# Designing a minibinder against a Toprim domain-containing protein

The binder covers a strand edge and a neighbouring, largely hydrophobic helical surface on its target, a Toprim domain-containing protein from Alphaproteobacteria. Charged side chains border this surface.

Target sequence: MADADRGPEGELRHRFIGLFDNDRAGRRALARACEFDRRLVPYQDVFLLQPVMPVALVQGVARLRADGIALNKGLEALDWEIEDLLSQRLLANFEQRFPDCVLDTHNVRGKYHREFTRQGKVELRKYALAHATVADVDDILRLVKALRSYFGLLHSDISI

Starting binder, 64 residues: QMTLEELIKKYKEELKKKKVPPDAPEFYFKGSSVASEFLAPVLAPNVRVRVYDEDGNLVLALGQ

A model of the two together, with the target as the first chain:
């Protein structure tokens, strides 16, 4: 359950984002968080990862929701977890080298979702730390840009 | 060419030099613990970060 500092009337004292993997467990966790704390607003305070994340500055809940829906049309059934933000090059190379770490693969319109074993996630972490370049984490950097924009942070030049 | 590990080290060193403001925005992530390797160092020091694994255990806390 997400905890945040609260004002005298129970309002959140600062901007807050909860981000969840978009799989069964993550969707349930988001729903339970909103049931427990009714002040949490979907697409304002709590989000699911999506295959295509908005990159533009978002000024409000309706715009962020509309952009997310439009960008992900046709992808709604595809689970999406943080590992899926690594490049297809890196993930395909990892899968080829360690096929037993991948339980299943789903491809919808060129977006690949891989289900890893728990140990496979450990091995992928080690593999990525050793072999990934900045190009392999571009989608993670796009997510960071979106988060910084939402928090009102200026995009910093992440020079590599 | 900079590797992901080198990038993470770079941001961790910058974090040691900076203090997260008490009114900084807060970011929670719940999912695979891989997020602590990729998101937390890049978002800190400007954001308080809490990462939970799939079982709900807190695996990373940065800032207050």
């Amino acid at each position: 359950m997400a905890d945040a500092d609260r004002g005298p009337e129970g309002e959140l004292r600062h901007r807050f984002i909860g981000l969840f993997d978009n799989d069964r467990a993550g969707r349930r966790a988001l729903a339970r968080a909103c049931e427990f704390d009714r002040r949490l607003v979907p697409y304002q305070d709590v989000f699911l990862l999506q295959p295509v994340m908005p990159v533009a500055l978002v000024q409000g809940v309706a715009r962020l929701r509309a952009d997310g829906i439009a960008l992900n049309k046709g992808l709604e059934a595809l689970d999406w977890e943080i590992e899926d933000l690594l490049s297809q090059r890196l993930l395909a190379n990892f899968e080829q080298r360690f096929p037993d770490c991948v339980l299943d693969t789903h491809n919808v319109r060129g977006k690949y979702h891989r289900e890893f074993t728990r140990q496979g996630k450990v091995e992928l972490r080690k593999y990525a730390l050793a072999h990934a370049t900045v190009a392999d984490v571009d989608d993670i950097l796009r997510l960071v840009k979106a988060l910084r924009s939402y928090f009102g942070l200026l995009h910093s030049d992440i020079s590599i | 060419q900079m590797t992901l590990e080198e990038l993470i080290k770079k941001y961790k060193e910058e974090l040691k030099k900076k203090k997260v403001p008490p009114d900084a925005p807060e970011f929670y992530f719940k999912g695979s613990s891989v997020a602590s390797e990729f998101l937390a160092p890049v978002l800190a020091p400007n954001v308080r970060v809490r990462v939970y694994d799939e079982d709900g255990n807190l695996v990373l806390a940065l800032g207050q």

All structures here are predictions, and every binding outcome is inferred from them, with nothing measured. Each step makes one or two replacements in the best design so far.

## Step 1: S32D and F38Y

Q: The binder's loop residue Ser32 hydrogen-bonds to target Asp21 and Glu83, while Phe38, in its second helix, rests against target Leu86 and Ile140. What do S32D and F38Y do together?

A: Predicted binding is weaker, and both are dropped. The variant cannot be placed reliably on the target. Tyrosine's hydroxyl may suit the hydrophobic surroundings poorly, but neither replacement is tested alone.

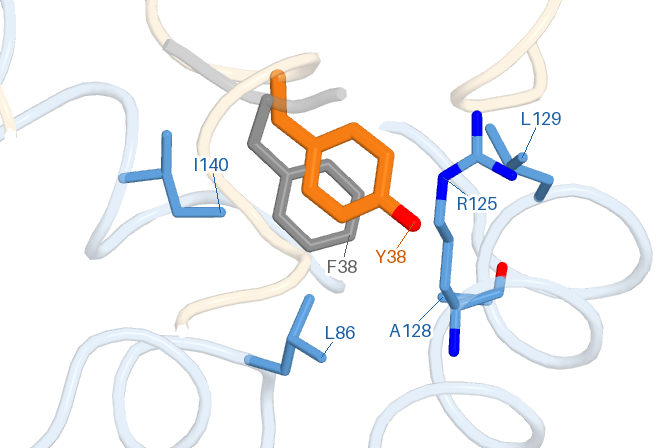
F38Y near target Leu86 and Ile140, with the old side chain gray, the new one orange and target residues blue. Dashes in these pictures mark polar contacts in a single prediction; a bond that most other predictions lack is treated as absent in the text.

## Step 2: F38R and L43F

Q: In the binder's second helix, Phe38 contacts target Leu86 and Ile140, and Leu43 contacts target Leu147. How does F38R with L43F fare?

A: The variant is a poorer predicted binder and is discarded. Its position on the target is uncertain. Burying arginine's charge could be costly, and the larger side chain at 43 might add crowding.

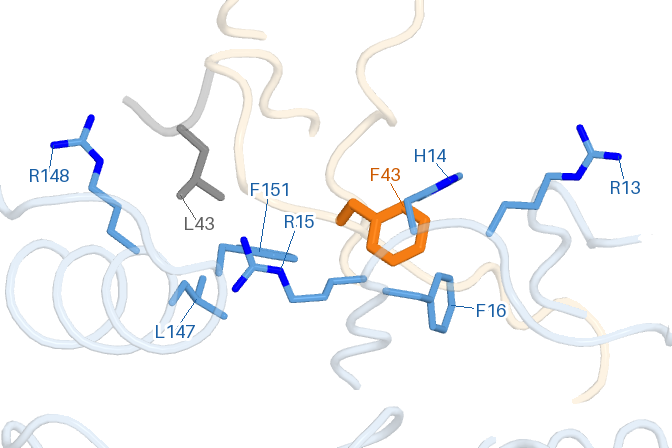
L43F, overlaid on the earlier design's pose, near target Leu147, Arg148 and Phe151.

## Step 3: F27K and E54K

Q: Binder strand residue Phe27 sits among target Ile17, Leu19, Leu147 and Phe151. Binder loop residue Glu54 forms a salt bridge with target Lys121 but lies near the like charges of Asp21 and Glu81. What if both become lysine?

A: The pair is predicted to weaken binding and is not kept. No dependable pose emerges. Putting a charge in the ring's hydrophobic pocket plausibly outweighs any relief of repulsion at 54.

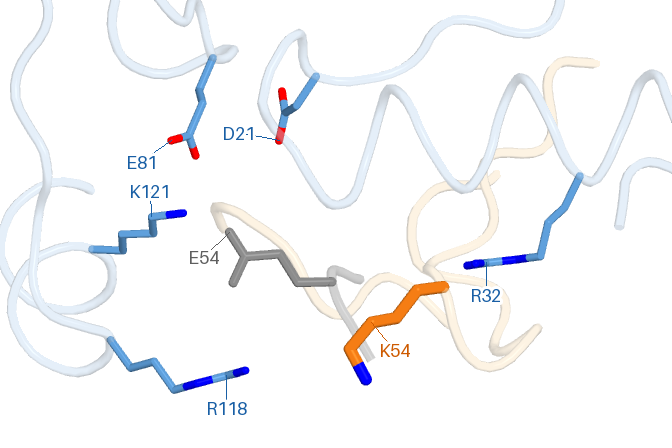
E54K, overlaid on the earlier design's pose, near target Asp21, Glu81 and Lys121.

## Step 4: F29L and L39Q

Q: Phe29 on the binder's strand touches target Leu19 and Ile82, and Leu39 in its second helix touches target Ile82 and Leu143. What follows from F29L and L39Q?

A: Predicted binding weakens, so the starting design stays. The pose is too uncertain to assign contacts. A polar glutamine facing hydrophobic residues is a possible cause, though the two effects are not separated.

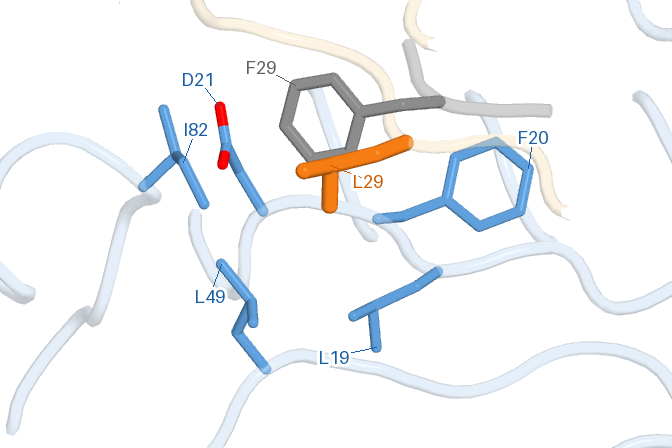
F29L beside target Leu19 and Ile82.

## Step 5: K30Y and P45K

Q: Binder strand residue Lys30 makes backbone hydrogen bonds with target Leu19 and Asp21 and lies against Phe20 and Ala29. Pro45, in a binder loop, has no steady target contact. What do K30Y and P45K change?

A: The modelled interface improves greatly, and both replacements carry forward. Tyr30 keeps the backbone bonds and the Phe20 contact, while Lys45's backbone bonds to target Arg148. Binder Phe38 gains contact with target Ala128 and Leu129, although some contacts elsewhere disappear. Aromatic packing at 30 and a backbone freed from proline at 45 could each contribute.

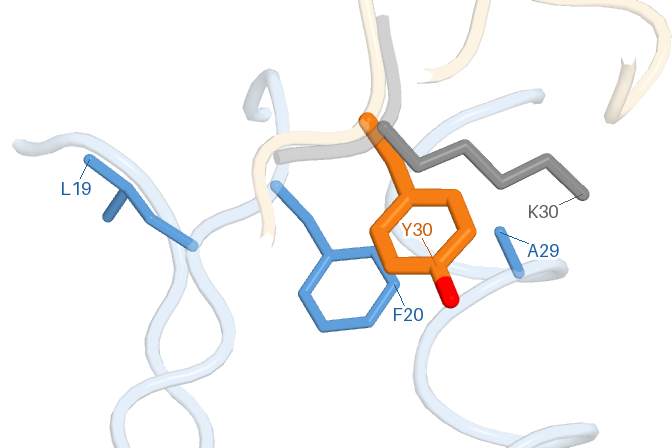
K30Y beside target Leu19, Phe20 and Ala29.

## Step 6: K45L and V47L

Q: In the same binder loop, Lys45 bonds through its backbone to target Arg148, and Val47 touches target Phe151. What does leucine at both positions do?

A: Predicted binding is weaker, and neither is retained. Leu47 reaches target Phe151 and Leu153, but Leu45 only grazes Arg148 and Asp157. Leucine may suit those charged neighbours less well than lysine does.

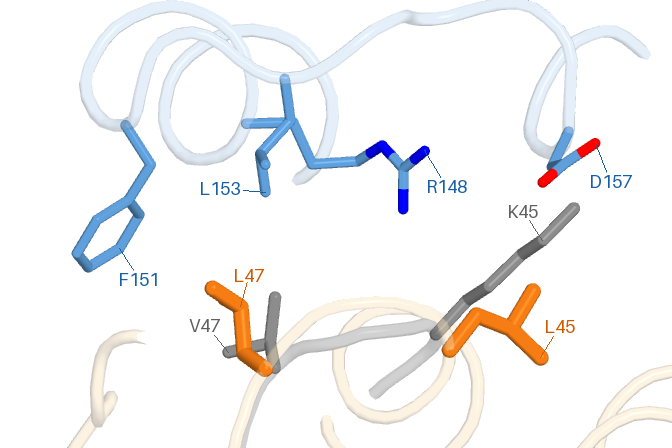
K45L and V47L near target Arg148, Phe151, Leu153 and Asp157.

## Step 7: Y28S

Q: Binder strand residue Tyr28 lies against target Phe16 and pairs its backbone with Ile17 and Leu19. What happens when it becomes serine?

A: Y28S is predicted to strengthen binding and joins the best design so far. Ser28 keeps the same partners, and binder Glu26 gains contact with Phe16. The ring appears unnecessary for strand pairing, though the contacts do not clearly explain the gain.

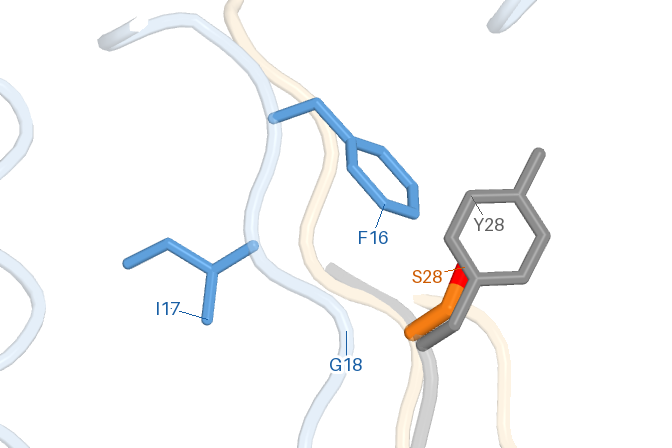
Y28S beside target Phe16, Ile17 and Gly18.

## Step 8: E5L and L7Y

Q: In the binder's first helix, Glu5 touches target Leu129 and shares a backbone hydrogen bond with it, while Leu7 touches target Val134. How do E5L and L7Y fare?

A: The result is a far poorer predicted binder and is set aside. Leu5 still touches Leu129 but loses the backbone bond, and Tyr7 contacts target Val134 and Ile160. The bulkier ring might shift the helix, though either replacement could be responsible.

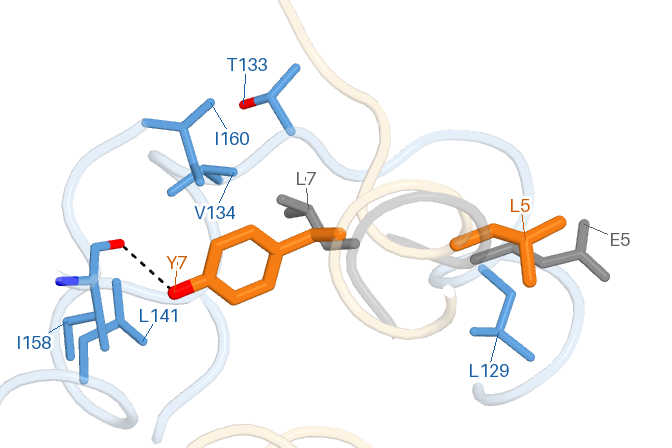
E5L and L7Y near target Leu129, Val134 and Ile160.

## Step 9: L4I

Q: Leu4, in the binder's first helix, nestles against target Ala128 and Ala132 and bonds to the latter's backbone. Does switching to its isomer, isoleucine, matter?

A: The modelled interface deteriorates, so leucine stays. Ile4 touches target Ala132 and Val137, but the backbone bond and Ala128 contact are gone. Branching closer to the backbone probably alters the fit.

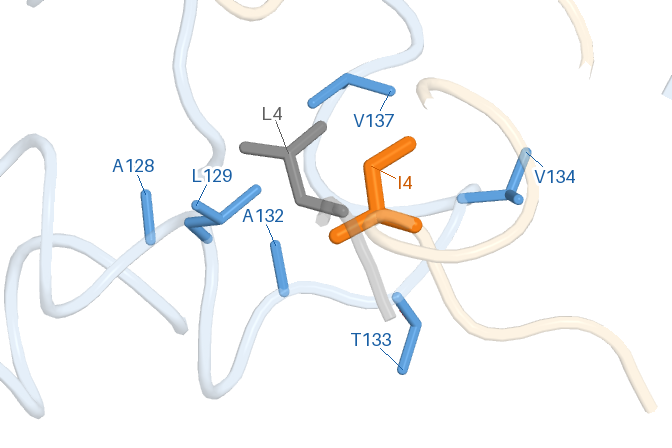
L4I among target Ala128, Ala132 and Val137.

## Step 10: F29L and S32D

Q: Binder strand residue Phe29 contacts target Leu19 and Ile82, while loop residue Ser32 now only brushes target Glu83. What do F29L and S32D do as a pair?

A: Predicted binding is stronger, and both carry forward. Leu29 keeps both hydrophobic partners, and Asp32 makes no lasting contact. Target Arg148 bonds to the backbone of binder Val42 in place of Leu43 and Lys45. These contacts leave the gain unexplained. The result suggests that F38Y and L39Q drove the losses in steps 1 and 4, although the surrounding design has also changed.

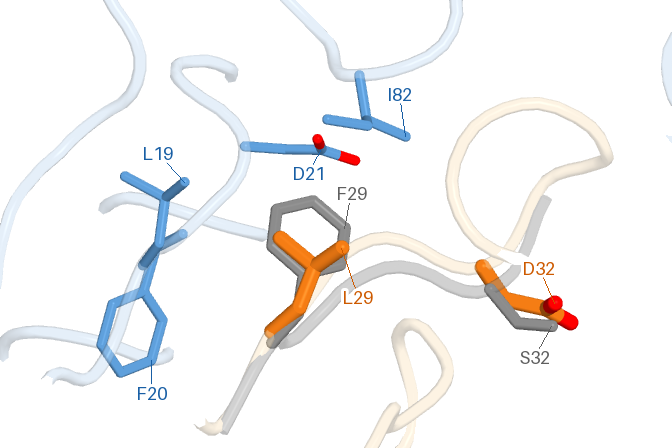
F29L and S32D with target Leu19, Asp21 and Ile82.

## Step 11: S36A

Q: Ser36, in the binder's second helix, makes only glancing contact with target Ile82. What does alanine do here?

A: S36A is predicted to weaken binding and is dropped. Ala36 stays at the fringe of Ile82, while binder Glu5 loses target Leu129 and binder Met2 gains target Val134. The local contacts offer no clear reason.

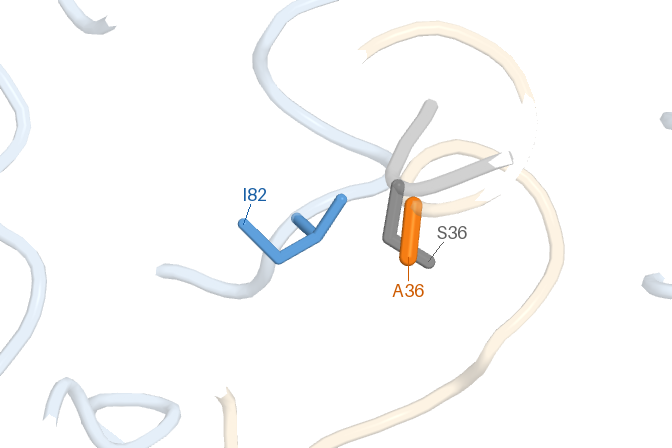
S36A beside target Ile82.

## Step 12: L7M

Q: Leu7, in the binder's first helix, leans on target Val134. How does methionine compare?

A: Predicted binding is about the same, and Leu7 remains. Met7 touches target Thr133 as well as Val134, so a flexible hydrophobic chain of similar size seems to do the same job.

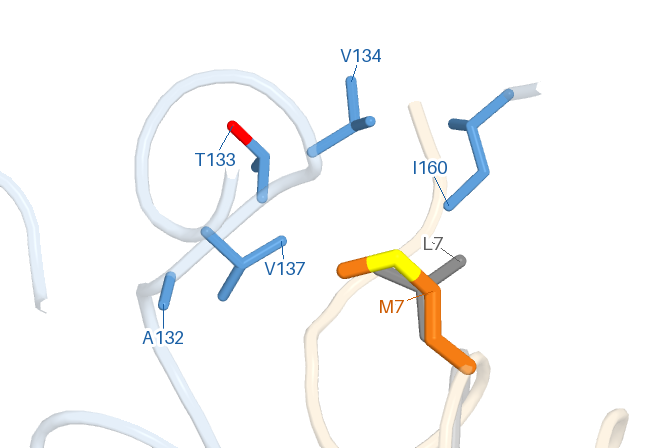
L7M near target Thr133 and Val134.

## Step 13: S33G

Q: Binder loop residue Ser33 rests against target Glu83. What if glycine takes its place?

A: The modelled interface is about as good as before, and serine stays. Gly33 hardly reaches Glu83, but binder Val34 and Ala35 pick up contacts with it, which may compensate.

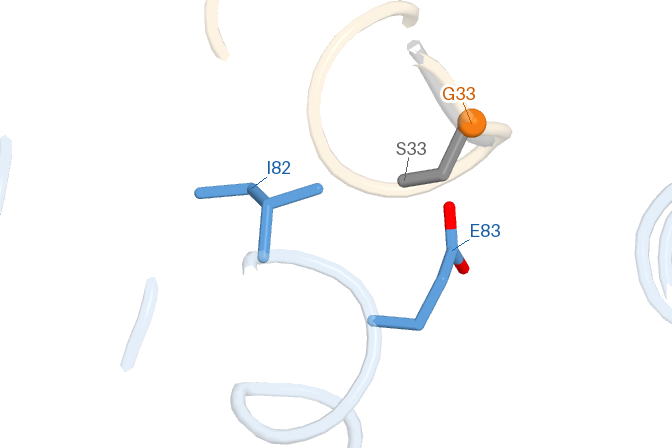
S33G beside target Ile82 and Glu83.

## Step 14: E5G and E26D

Q: Glu5, in the binder's first helix, has packing and a backbone bond with target Leu129. Binder strand residue Glu26 pairs with target Arg15 and Ile17 and touches Phe16. What comes of shortening both through E5G and E26D?

A: Predicted binding hardly changes, and neither is adopted. Both positions keep their backbone bonds but lose their packing, and Asp26 adds a hydrogen bond to target His14. The backbone bonds may matter most here, or opposing effects may cancel.

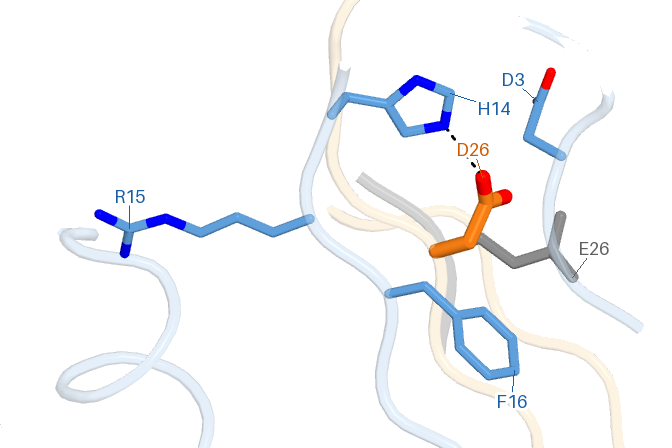
E26D near target His14, Arg15 and Phe16.

## Step 15: L39P

Q: Leu39, in the binder's second helix, now contacts target Ile140 and Leu143. What is the effect of proline?

A: Predicted binding is much weaker, and L39P is rejected. No reliable pose is found. Proline lacks the amide hydrogen used in helical bonding, so it probably distorts the helix while also removing leucine's packing.

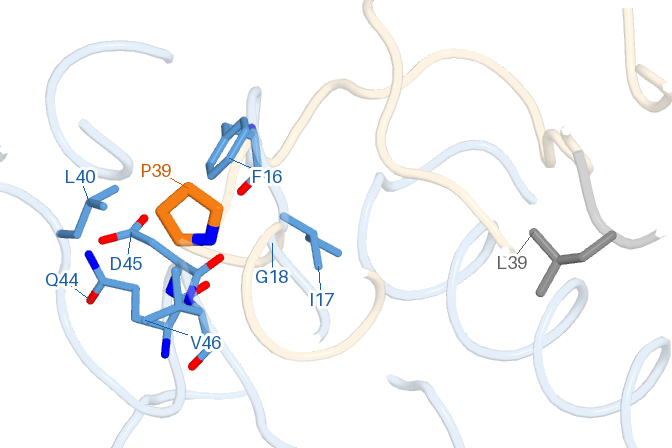
L39P, overlaid on the earlier design's pose, with target Phe16, Ile17 and Val46.

## Step 16: F38E

Q: Phe38, in the same binder helix, now sits against target Val137, Ile140 and Leu141. How does glutamate fare there?

A: The modelled interface deteriorates sharply, so Phe38 stays. Glu38 forms a salt bridge with target Arg125 and leaves the hydrophobic patch. The charge pair apparently cannot repay the lost packing, in keeping with the weaker predictions for variants carrying tyrosine or arginine here.

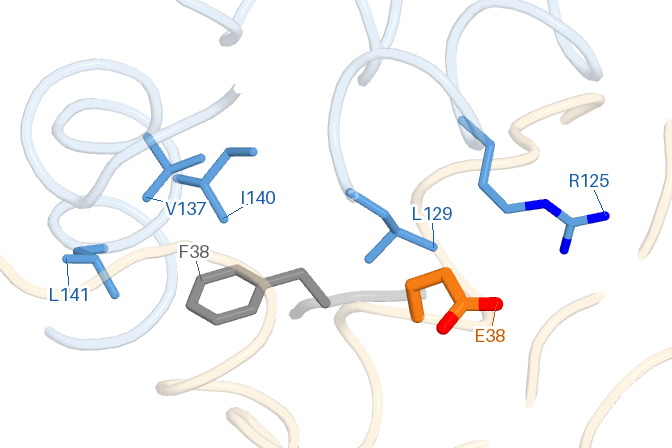
F38E with target Arg125, Val137, Ile140 and Leu141.

## Step 17: P21D and E26R

Q: Binder loop residue Pro21 has no persistent target contact, while strand residue Glu26 pairs with target Arg15 and Ile17 and touches Phe16. What do P21D and E26R do?

A: Together they are predicted to weaken binding greatly, and both are discarded. The binder's placement becomes uncertain. Arg26 might be repelled by target Arg15, or losing proline might loosen the loop leading into the strand.

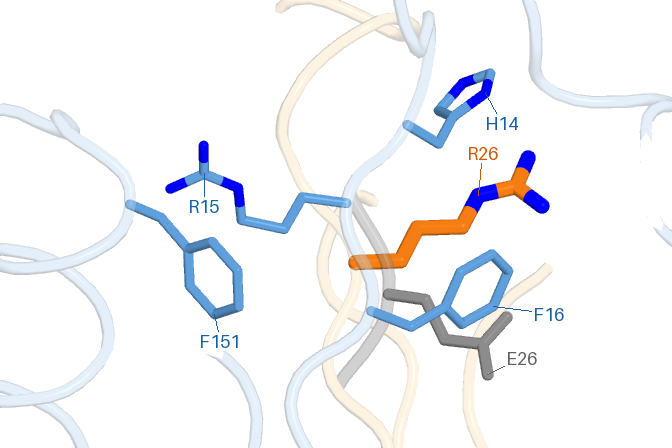
E26R near target His14, Arg15 and Phe16.

## Step 18: Y30K and V42R

Q: Binder strand residue Tyr30 pairs with target Leu19 and Asp21 and touches Phe20. Val42, in the binder's second helix, contacts target Val144 and bonds through its backbone to Arg148. What follows from Y30K and V42R?

A: This is a much poorer predicted binder, and neither replacement is kept. Lys30 retains Leu19 and Phe20 but loses the Asp21 bond, while Arg42 keeps valine's partners. Losing the ring would fit step 5, but a positive charge near Val144 and Arg148 could also hurt.

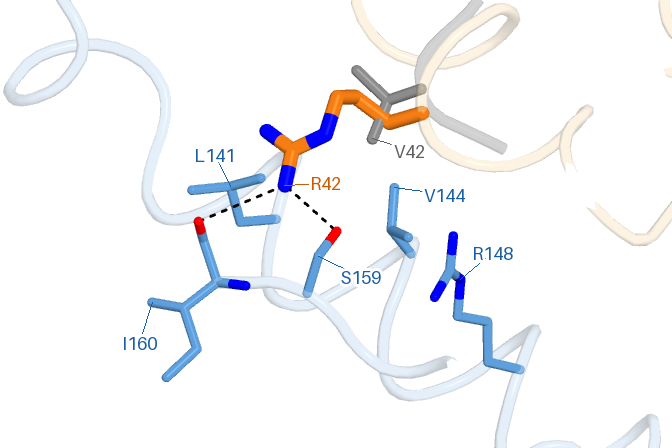
V42R near target Leu141, Val144 and Arg148.

## The final design

The best design overall comes from step 10 and carries Y28S, F29L, K30Y, S32D and P45K. It is a far better predicted binder than the start, and its interface is modelled with confidence.

Final sequence: QMTLEELIKKYKEELKKKKVPPDAPEFSLYGDSVASEFLAPVLAKNVRVRVYDEDGNLVLALGQ

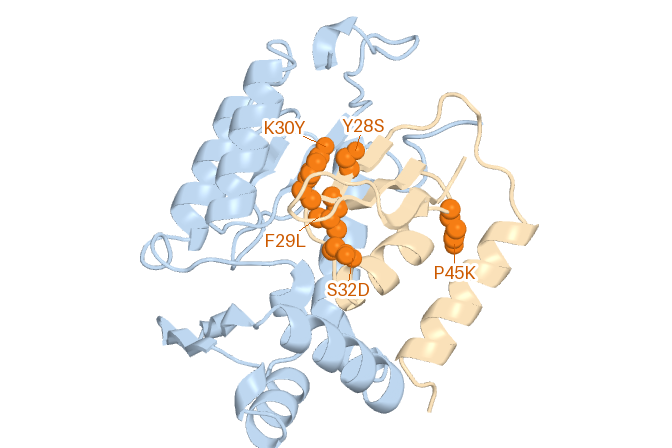
The final complex, with the target pale blue, the binder pale orange and side chains that differ from the start as orange spheres.

## What this target wants from a binder

The predictions favor a binder strand whose backbone at 26, 28 and 30 pairs with the target from Arg15 to Asp21. Binder Phe27 and Leu29 supply hydrophobic packing, and serine is preferred to tyrosine at 28. Tyr30 with Lys45, and Leu29 with Asp32, are favored as pairs, with their individual contributions unresolved.

They also favor an intact second helix with a nonpolar face. Binder Phe38 covers target Val137, Ile140 and Leu141, while binder Leu39, Val42 and Leu43 meet target Leu143, Val144 and Leu147. At the rim, binder Glu37 forms a salt bridge with target Arg125. In the first helix, leucine is preferred to isoleucine at 4, and either leucine or methionine serves at 7.

The clearest things to avoid in these models are glutamate at 38 and proline at 39, and alanine at 36 is also unfavorable. Paired replacements further caution against positive charge at 26, 27, 38 or 42, added polarity at 38 or 39, and leucine at 5 with tyrosine at 7.